The surface this binder was modelled to cover was mostly loop: a leucine and a tryptophan set among positively charged arginines and lysines. It belonged to our target, a bacterial MarR family transcriptional regulator.

The target's sequence: MAQTPRVQIRRIYDDPEDSDGARILVDRLWPRGISKDRAQLTDWCKEVAPSTDLRKWYSHDPARFDEFADRYRTELTSDDEQKAALQKLKSFVAEGPVTLLTATKEPKISEAEVLLRMLTGH

We began with this helical minibinder of 73 residues: MNWIEQLKLIAEKYGKFSVEELTELLAEFLKNNSKDEEIQKMSISEFSREAVELLSKGEWDDFEEYIELILEQ

Predicted starting complex, target first:
């Protein structure tokens, strides 16, 4: 019985679990206080992150999340580097369970949430 | 503007870190996010002006984002 969804979000500060599958950091910047040995990453997919201009405009404002999500999805389908990074994420999902990792405190209004929705068809 | 003045502006904006603490965080940020092997090997006390001067305006924006992420923890 699967106890873990095929794609999930966890904070990088949570201890790694065998059920995590492929552990993919999707933050643009390396988080403080985590060594690469401790992170046990499959990949640091920083190229999938929203553009600098979009991140600065959003500023993690919950009132802007829906527009942020729309603009980020547009970037992911039009920008060559972000498109390639998204395709790499999709290939991990095709191979097995994936855990998207982020340092942000509110994953539900993060870029990782937008990626989760795109990777799961929602 | 030199990098110490930039750190003073950041310290004033967020109010949680001294300039000395931000200097240590800047070195940590550069080590974790730089591809330059010499920067990656530097201790905070060996932090050179040349390494800091390689920062672009975009990297200062990234450093400020790094500070914001720390404060969210």
């Amino acid at each position: 019985m699967a106890q873990t969804p095929r794609v999930q979000i966890r904070r990088i500060y949570d201890d790694p679990e065998d059920s995590d599958g492929a552990r993919i950091l999707v933050d643009r910047l390396w988080p403080r206080g985590i060594s690469k040995d401790r992170a046990q990453l499959t990949d640091w997919c920083k190229e999938v992150a929203p553009s600098t201009d979009l991140r600065k405009w959003y500023s993690h404002d919950p009132a802007r999340f829906d527009e942020f999500a729309d603009r980020y999805r547009t970037e992911l389908t039009s920008d060559d580097e972000q498109k390639a990074a998204l395709q790499k994420l999709k290939s991990f999902v095709a191979e097995g369970p994936v855990t998207l990792l982020t340092a942000t405190k509110e994953p539900k209004i993060s870029e990782a949430e937008v990626l989760l929705r795109m990777l799961t068809g929602h | 503007m030199n990098w110490i003045e930039q750190l003073k502006l950041i310290a004033e904006k967020y109010g949680k870190f001294s300039v000395e603490e931000l200097t240590e965080l800047l070195a940590e940020f550069l080590k974790n996010n730089s591809k330059d092997e010499e920067i990656q090997k530097m201790s905070i006390s060996e932090f050179s002006r040349e390494a800091v001067e390689l920062l672009s305006k975009g990297e200062w924006d990234d450093f400020e984002e790094y500070i914001e992420l720390i404060l969210e923890q």

Every structure and binding effect here was computed, so take them as plausible guesses rather than measurements.

At the start, the binder's second helix laid Phe29 against target Leu29, set Asn32 and Asn33 at target Trp30, and paired Glu28 with target Arg32. Its fifth helix offered Asp61, Asp62 and Glu65 to the target's basic patch of Arg28, Arg55 and Lys56, and rested Tyr66 and Ile70 on target Arg32. Each round edited the best binder so far, the current lead.

## Round 1: Asp62 and Glu65

Asp62Pro/Glu65Lys, against the starting design, was predicted to be far weaker. The original acids had formed salt bridges in the target's basic patch, and the variant could not be placed reliably. Proline may have disturbed the helix, and lysine may have been repelled.

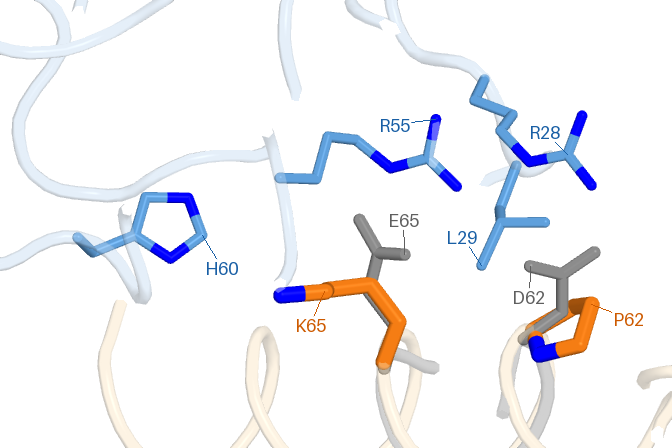
Asp62Pro/Glu65Lys is overlaid on the earlier pose, with old side chains gray, new ones orange, and target Arg28, Leu29, Arg55 and His60 blue. In every panel, a dashed line is a polar contact in that particular model; the discussion ignores those that don't recur across predictions.

## Round 2: Asp62 and Leu69

Asp62Met/Leu69His gave what was expected to be a poorer binder, with no dependable docking position. Binder Leu69 had lacked any lasting contact, so suspicion fell on methionine, which could not replace the aspartate's salt bridges to target Arg28 and Arg55.

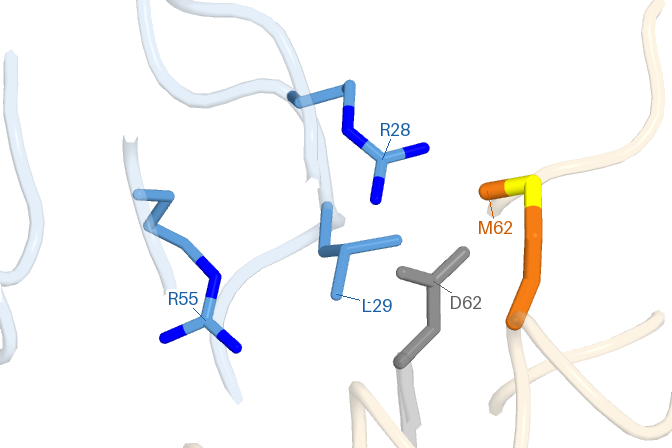
Asp62Met appears with target Arg28, Leu29 and Arg55.

## Round 3: Leu25, Asp62 and Ile70

Leu25Tyr/Asp62Glu/Ile70Phe rendered the binder far less potent in the prediction, and its placement uncertain. Binder Leu25 had grazed target Arg32, and Ile70 had leaned on it. All three side chains grew, so crowding was one possible cause.

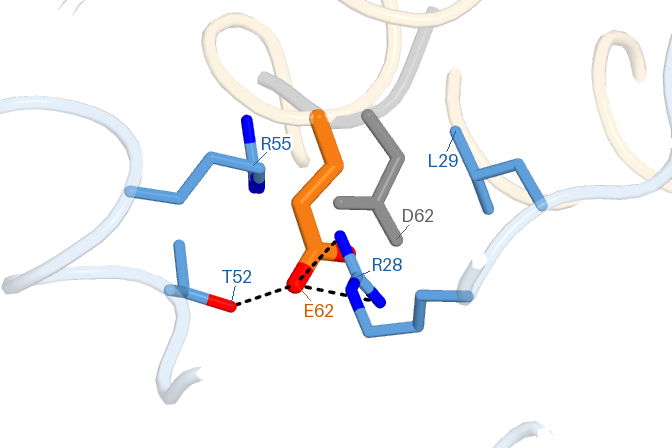
Asp62Glu appears with target Arg28, Leu29, Thr52 and Arg55.

## Round 4: Ile44, Leu54 and Leu69

Ile44Pro/Leu54Lys/Leu69Ile was computed to bind far more strongly than the start, and became the current lead. Binder Ile69 packed against target Arg55, where leucine had found no steady partner, while positions 44 and 54 stayed off the interface. Binder Glu28 traded its bridge to target Arg32 for a hydrogen bond to the target's Gly33 backbone. Binder Glu65 gained a bridge to target Arg28, as binder Asp62 lost its own to target Arg55. No single edit could claim the credit.

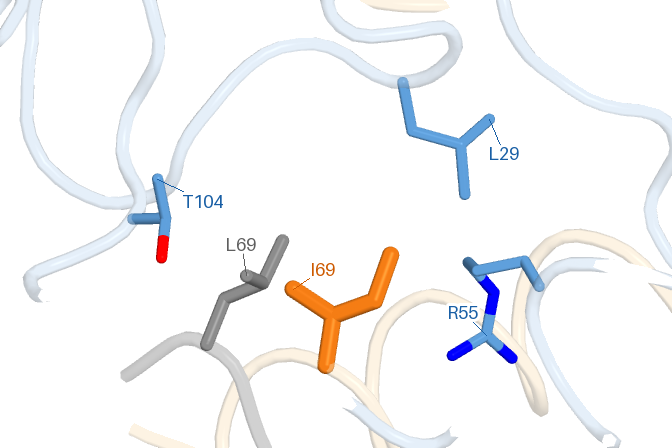
Leu69Ile is shown beside target Leu29, Arg55 and Thr104.

## Round 5: Glu65 and Tyr66

Glu65Leu/Tyr66Glu likely made a poorer binder than the current lead, as modelled. Leucine kept the packing against target Leu29 and Arg55, but gave up the bridges to target Arg28 and Arg55 and a hydrogen bond to target Thr52. Binder Glu66 still lay against target Arg32, though the whole binder shifted.

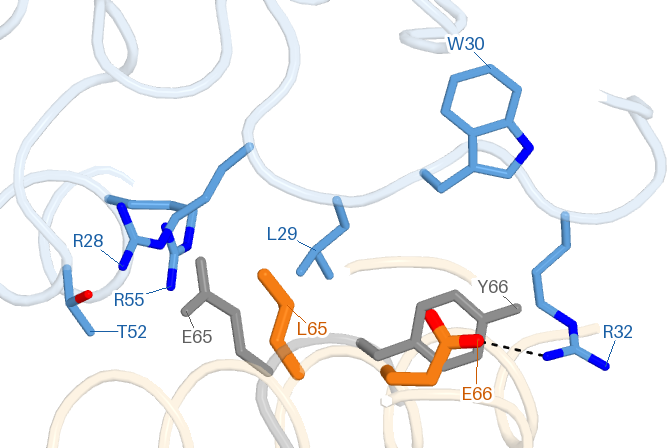
Glu65Leu/Tyr66Glu is shown with target residues including Arg28, Leu29, Arg32 and Arg55.

## Round 6: Asn32 and Asp62

Asn32Glu/Asp62Glu sharply lowered predicted potency. Binder Glu32 stayed against target Trp30 but lost the backbone hydrogen bond to target Lys36. Binder Glu62 still bridged to target Arg28, so keeping that pairing was not enough to protect the design.

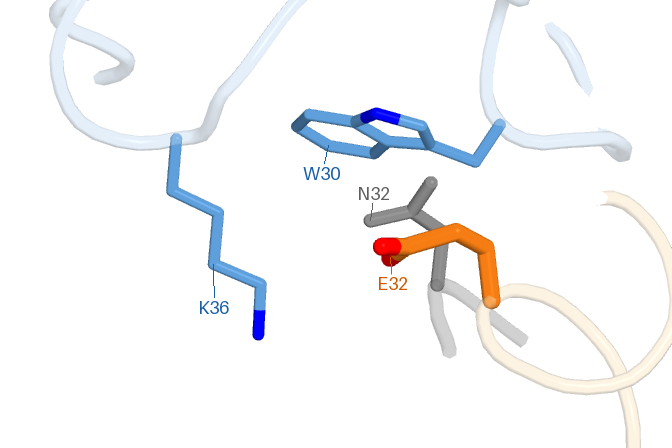
Asn32Glu appears with target Trp30 and Lys36.

## Round 7: Glu72

Glu72Phe, against the current lead, was predicted to be stronger and was carried forward. Curiously, it gave up a salt bridge to target Arg55 and found no stable contact itself. The benefit may have been indirect: binder Phe29 settled on target Leu29, while binder Gln73 met target His60 and bonded backbone to backbone with target Lys105.

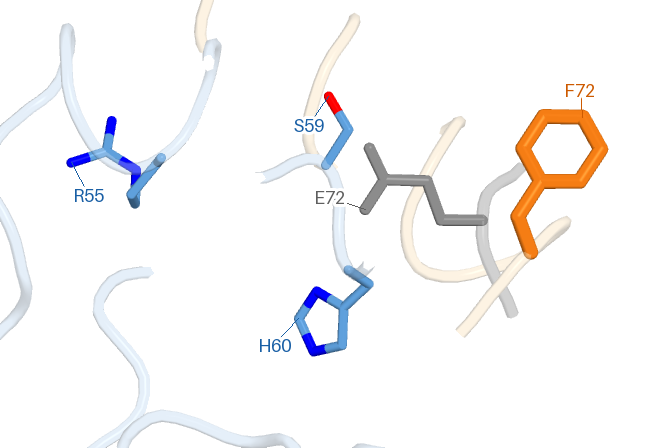
Glu72Phe is drawn with target Arg55, Ser59 and His60.

## Round 8: Thr23, Ser56 and Ile69

Thr23Val/Ser56Glu/Ile69Leu was expected to be a poorer binder. The first two positions stayed clear of the target, and leucine, like isoleucine, only brushed it. Binder Gln73 lost its backbone pairing with target Lys105, which perhaps mattered.

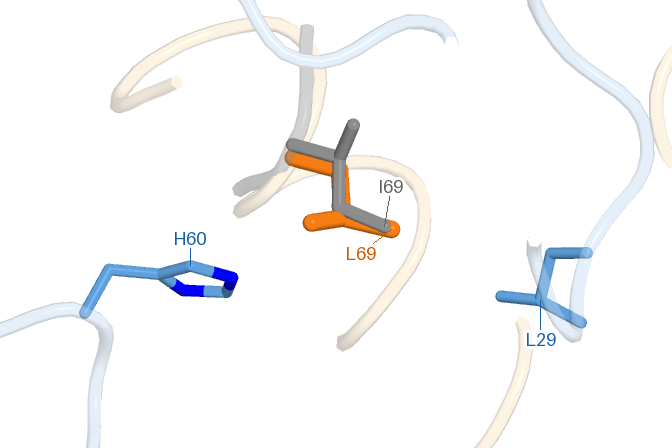
Ile69Leu is drawn with target Leu29 and His60.

## Round 9: Glu65 and Ile69

Glu65Arg/Ile69Leu left the modelled binder far less potent. Arginine lay against target Leu29 and Arg55, but the glutamate's bridges to target Arg28 and Arg55 were gone. Binder position 69 merely skimmed target Leu29, before and after.

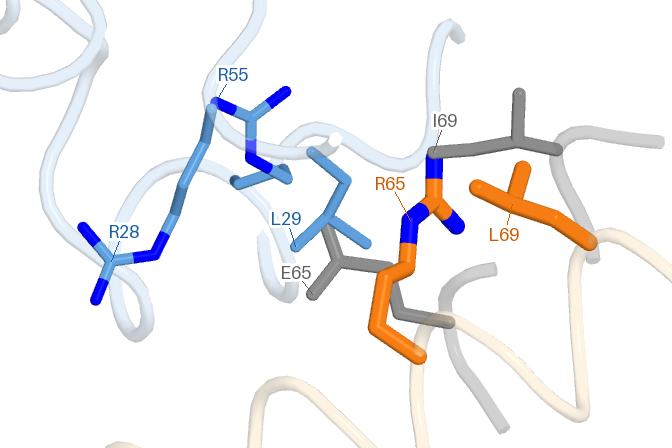
Glu65Arg/Ile69Leu appears with target Arg28, Leu29 and Arg55.

## Round 10: Glu65

Glu65Arg alone was computed to be far weaker than the current lead. Here we had the charge reversal in isolation. It removed the salt bridges and put a positive charge beside target Arg55, suggesting that this spot needed an acid.

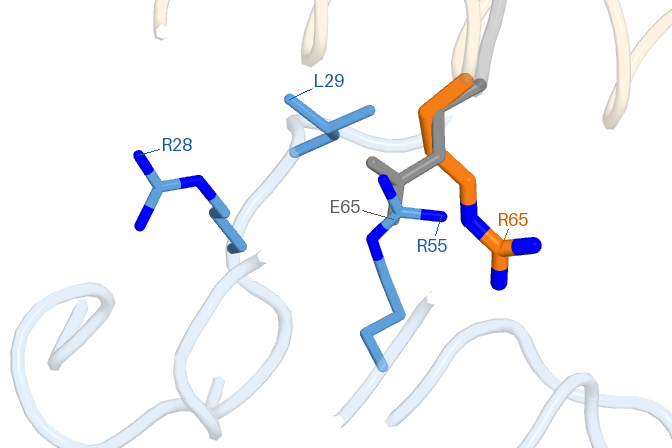
Glu65Arg is shown with target Arg28, Leu29 and Arg55.

## Round 11: Lys35 and Glu59

Lys35Glu/Glu59Lys was predicted to make a better binder, and both edits were kept. Neither position held a contact before or after, so any explanation was indirect. Elsewhere, binder Asn32 and Gln40 gained hydrogen bonds to target Lys36.

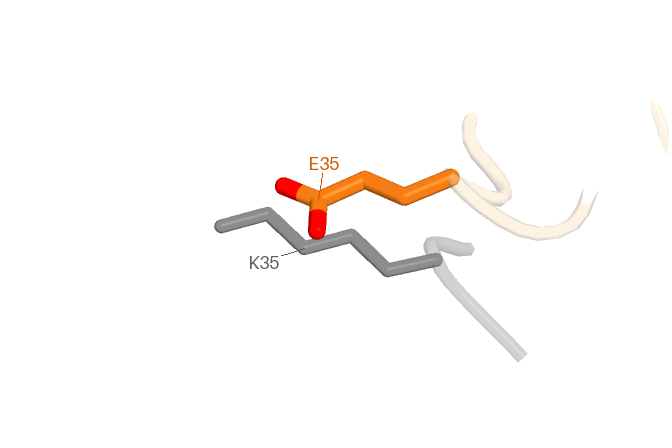
Lys35Glu is shown with no target residue near enough to draw.

## Round 12: Asn33 and Asp62

Asn33Thr/Asp62Tyr cut computed potency steeply and left no trustworthy pose. Binder Asn33 had hydrogen bonded to the target's Trp30 backbone, and binder Asp62 had bridged to target Arg28. Both contacting helices may thus have lost an anchor.

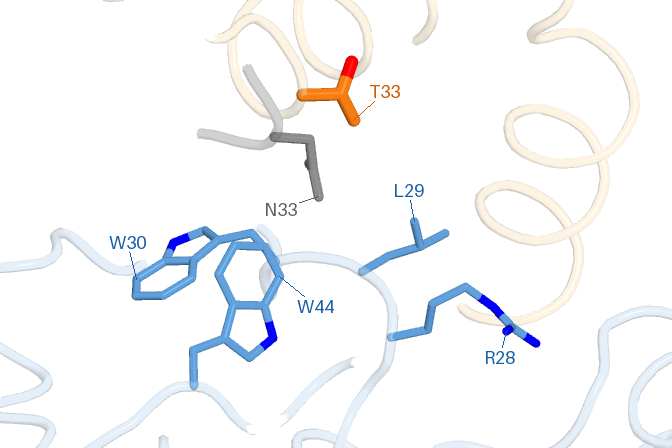
Asn33Thr appears with target Arg28, Leu29, Trp30 and Trp44.

## Round 13: Gln40 and Leu71

Gln40Ser/Leu71Ala came out far weaker than the current lead in the prediction. The short serine scarcely reached target Lys36, glutamine's hydrogen-bonding partner. Binder Leu71 had no regular target contact, but may have steadied nearby Gln73, which now let go of target His60, Thr104 and Lys105.

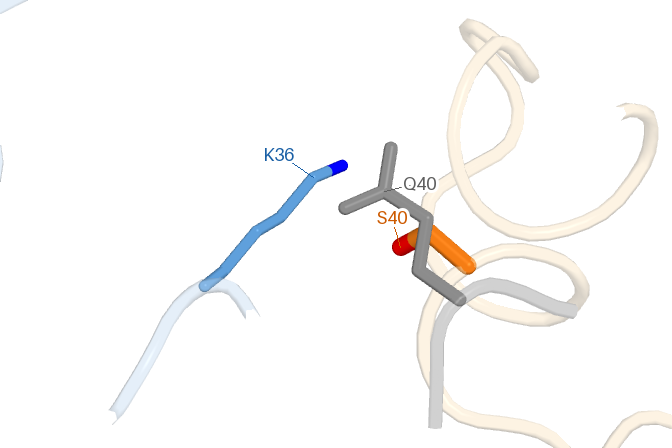
Gln40Ser is drawn beside target Lys36.

## Round 14: Phe29, Glu65 and Gln73

Phe29Val/Glu65Ile/Gln73Arg was expected to be a far poorer binder, and its position was unresolved. The old residues had covered target Leu29, paired with target Arg28 and Arg55, and held the target's backbone around Lys105. Any of these edits could have been responsible.

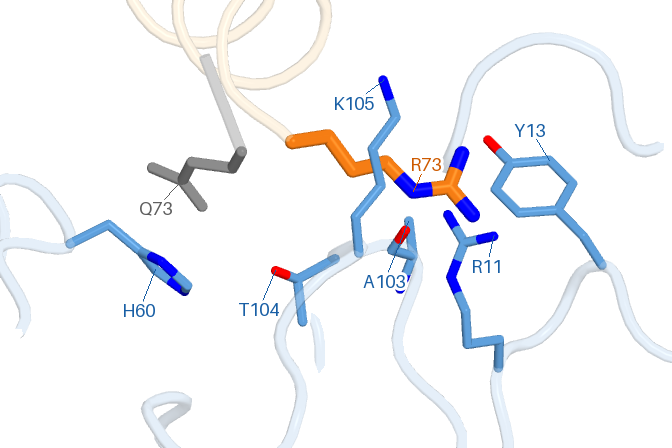
Gln73Arg is overlaid on the earlier pose, with target residues including His60, Thr104 and Lys105.

## Round 15: Thr23 and Ser45

Thr23Val/Ser45Glu left predicted potency about the same, and was not adopted. Neither position engaged the target in either form, which fitted the result.

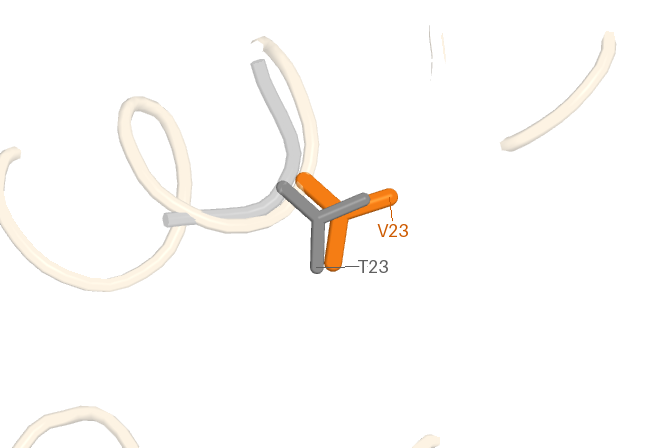
Thr23Val appears without any target residue in drawing range.

## Round 16: Asn33 and Tyr66

Asn33Leu/Tyr66Gln, against the current lead, was modelled as far weaker. Leucine, lacking a polar side chain, lost asparagine's hold on target Trp30. Binder Gln66 bonded to that tryptophan's backbone instead of lying on target Arg32, apparently too little compensation.

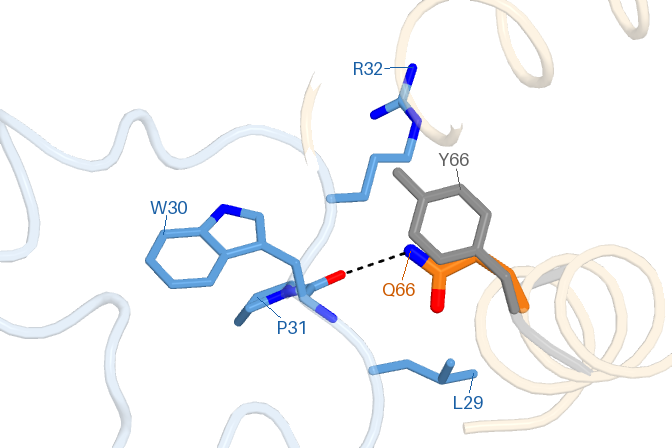
Tyr66Gln is shown with target Leu29, Trp30, Pro31 and Arg32.

## Round 17: Glu28 and Ile69

Glu28Asp/Ile69Arg was predicted to give a much poorer binder. Arginine exchanged a glancing touch on target Leu29 for a salt bridge to target Asp27. But the shorter aspartate missed the target's Gly33 backbone, and binder Gln40 lost its bond to target Lys36.

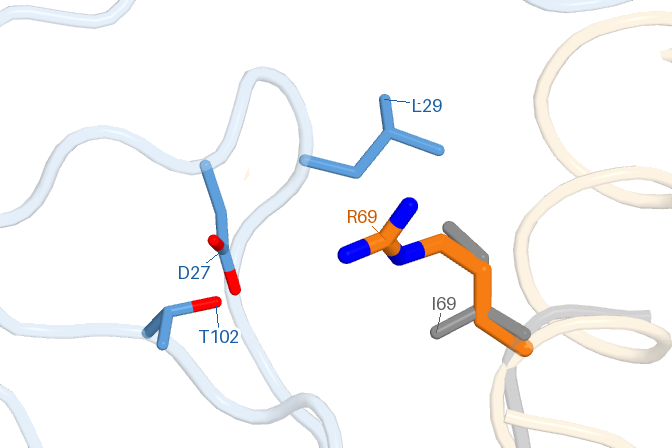
Ile69Arg appears with target Asp27, Leu29 and Thr102.

## Round 18: Glu28 and Gln40

Glu28Leu/Gln40Trp rendered the binder less potent, as computed. Hydrogen bonds to target Gly33 and Lys36 gave way to leucine grazing target Arg32 and tryptophan resting on target Lys36. Nonpolar contact seemed an inadequate substitute.

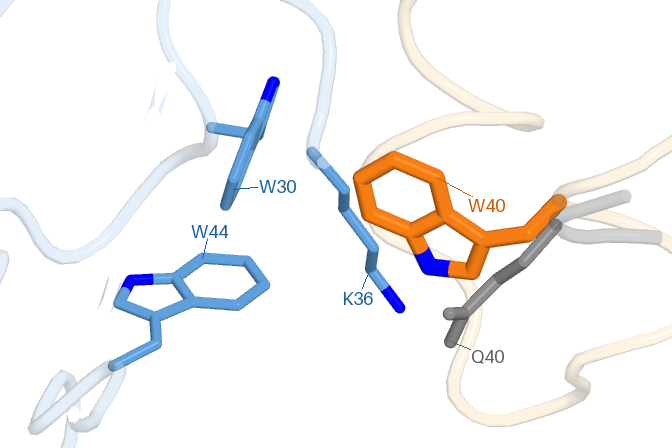
Gln40Trp is drawn with target Trp30, Lys36 and Trp44.

## Round 19: Leu25, Glu28 and Tyr66

Leu25Lys/Glu28Ser/Tyr66Gln was predicted to be far weaker than the current lead, with no convincing placement. The original residues had all met the target's loop at Arg32 and Gly33. Lost packing, or a lysine near that arginine, may have loosened the grip.

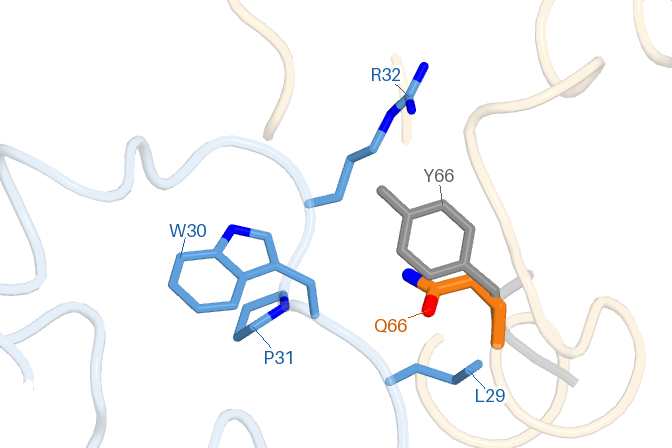
Tyr66Gln appears beside target Leu29, Trp30, Pro31 and Arg32.

## What the predictions favored

The best design came from round 11 and was predicted to bind far better than the start, with a confidently modelled interface. It carried Lys35Glu/Ile44Pro/Leu54Lys/Glu59Lys/Leu69Ile/Glu72Phe.

Its sequence: MNWIEQLKLIAEKYGKFSVEELTELLAEFLKNNSEDEEIQKMSPSEFSREAVEKLSKGKWDDFEEYIEIILFQ

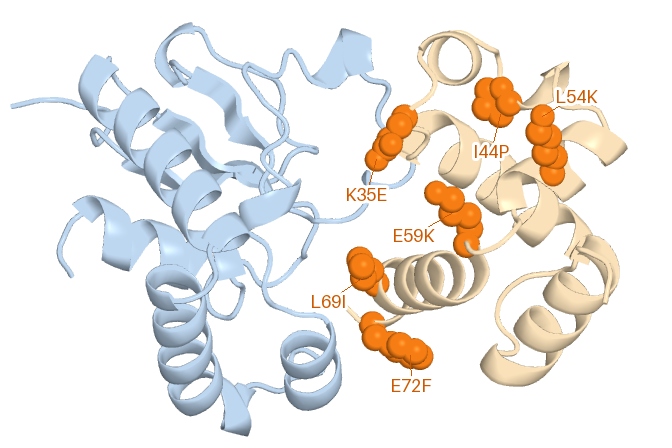
The whole final complex shows the target in pale blue, the binder in pale orange, and side chains changed from the start as orange spheres.

So what did this target want? The predictions favored acids at binder positions 62 and 65: aspartate for target Arg28, and glutamate for target Arg28 and Arg55. They favored hydrophobic or aromatic packing, with binder Phe29 on target Leu29 and binder Leu25, Tyr66 and Ile70 along target Arg32. Polar binder residues completed the fit: Glu28 at target Gly33, Asn32 and Asn33 at target Trp30, Gln40 at target Lys36, and Gln73 at target His60, Thr104 and Lys105.

Most of those preferences rested on combined edits. The clearest thing to avoid was a positive charge at binder position 65. Every design replacing binder Asp62 also fared worse, as did those making its hydrogen-bonding partners at positions 28, 33 and 40 shorter or greasier. The predicted gains came from keeping those contact residues and editing around them.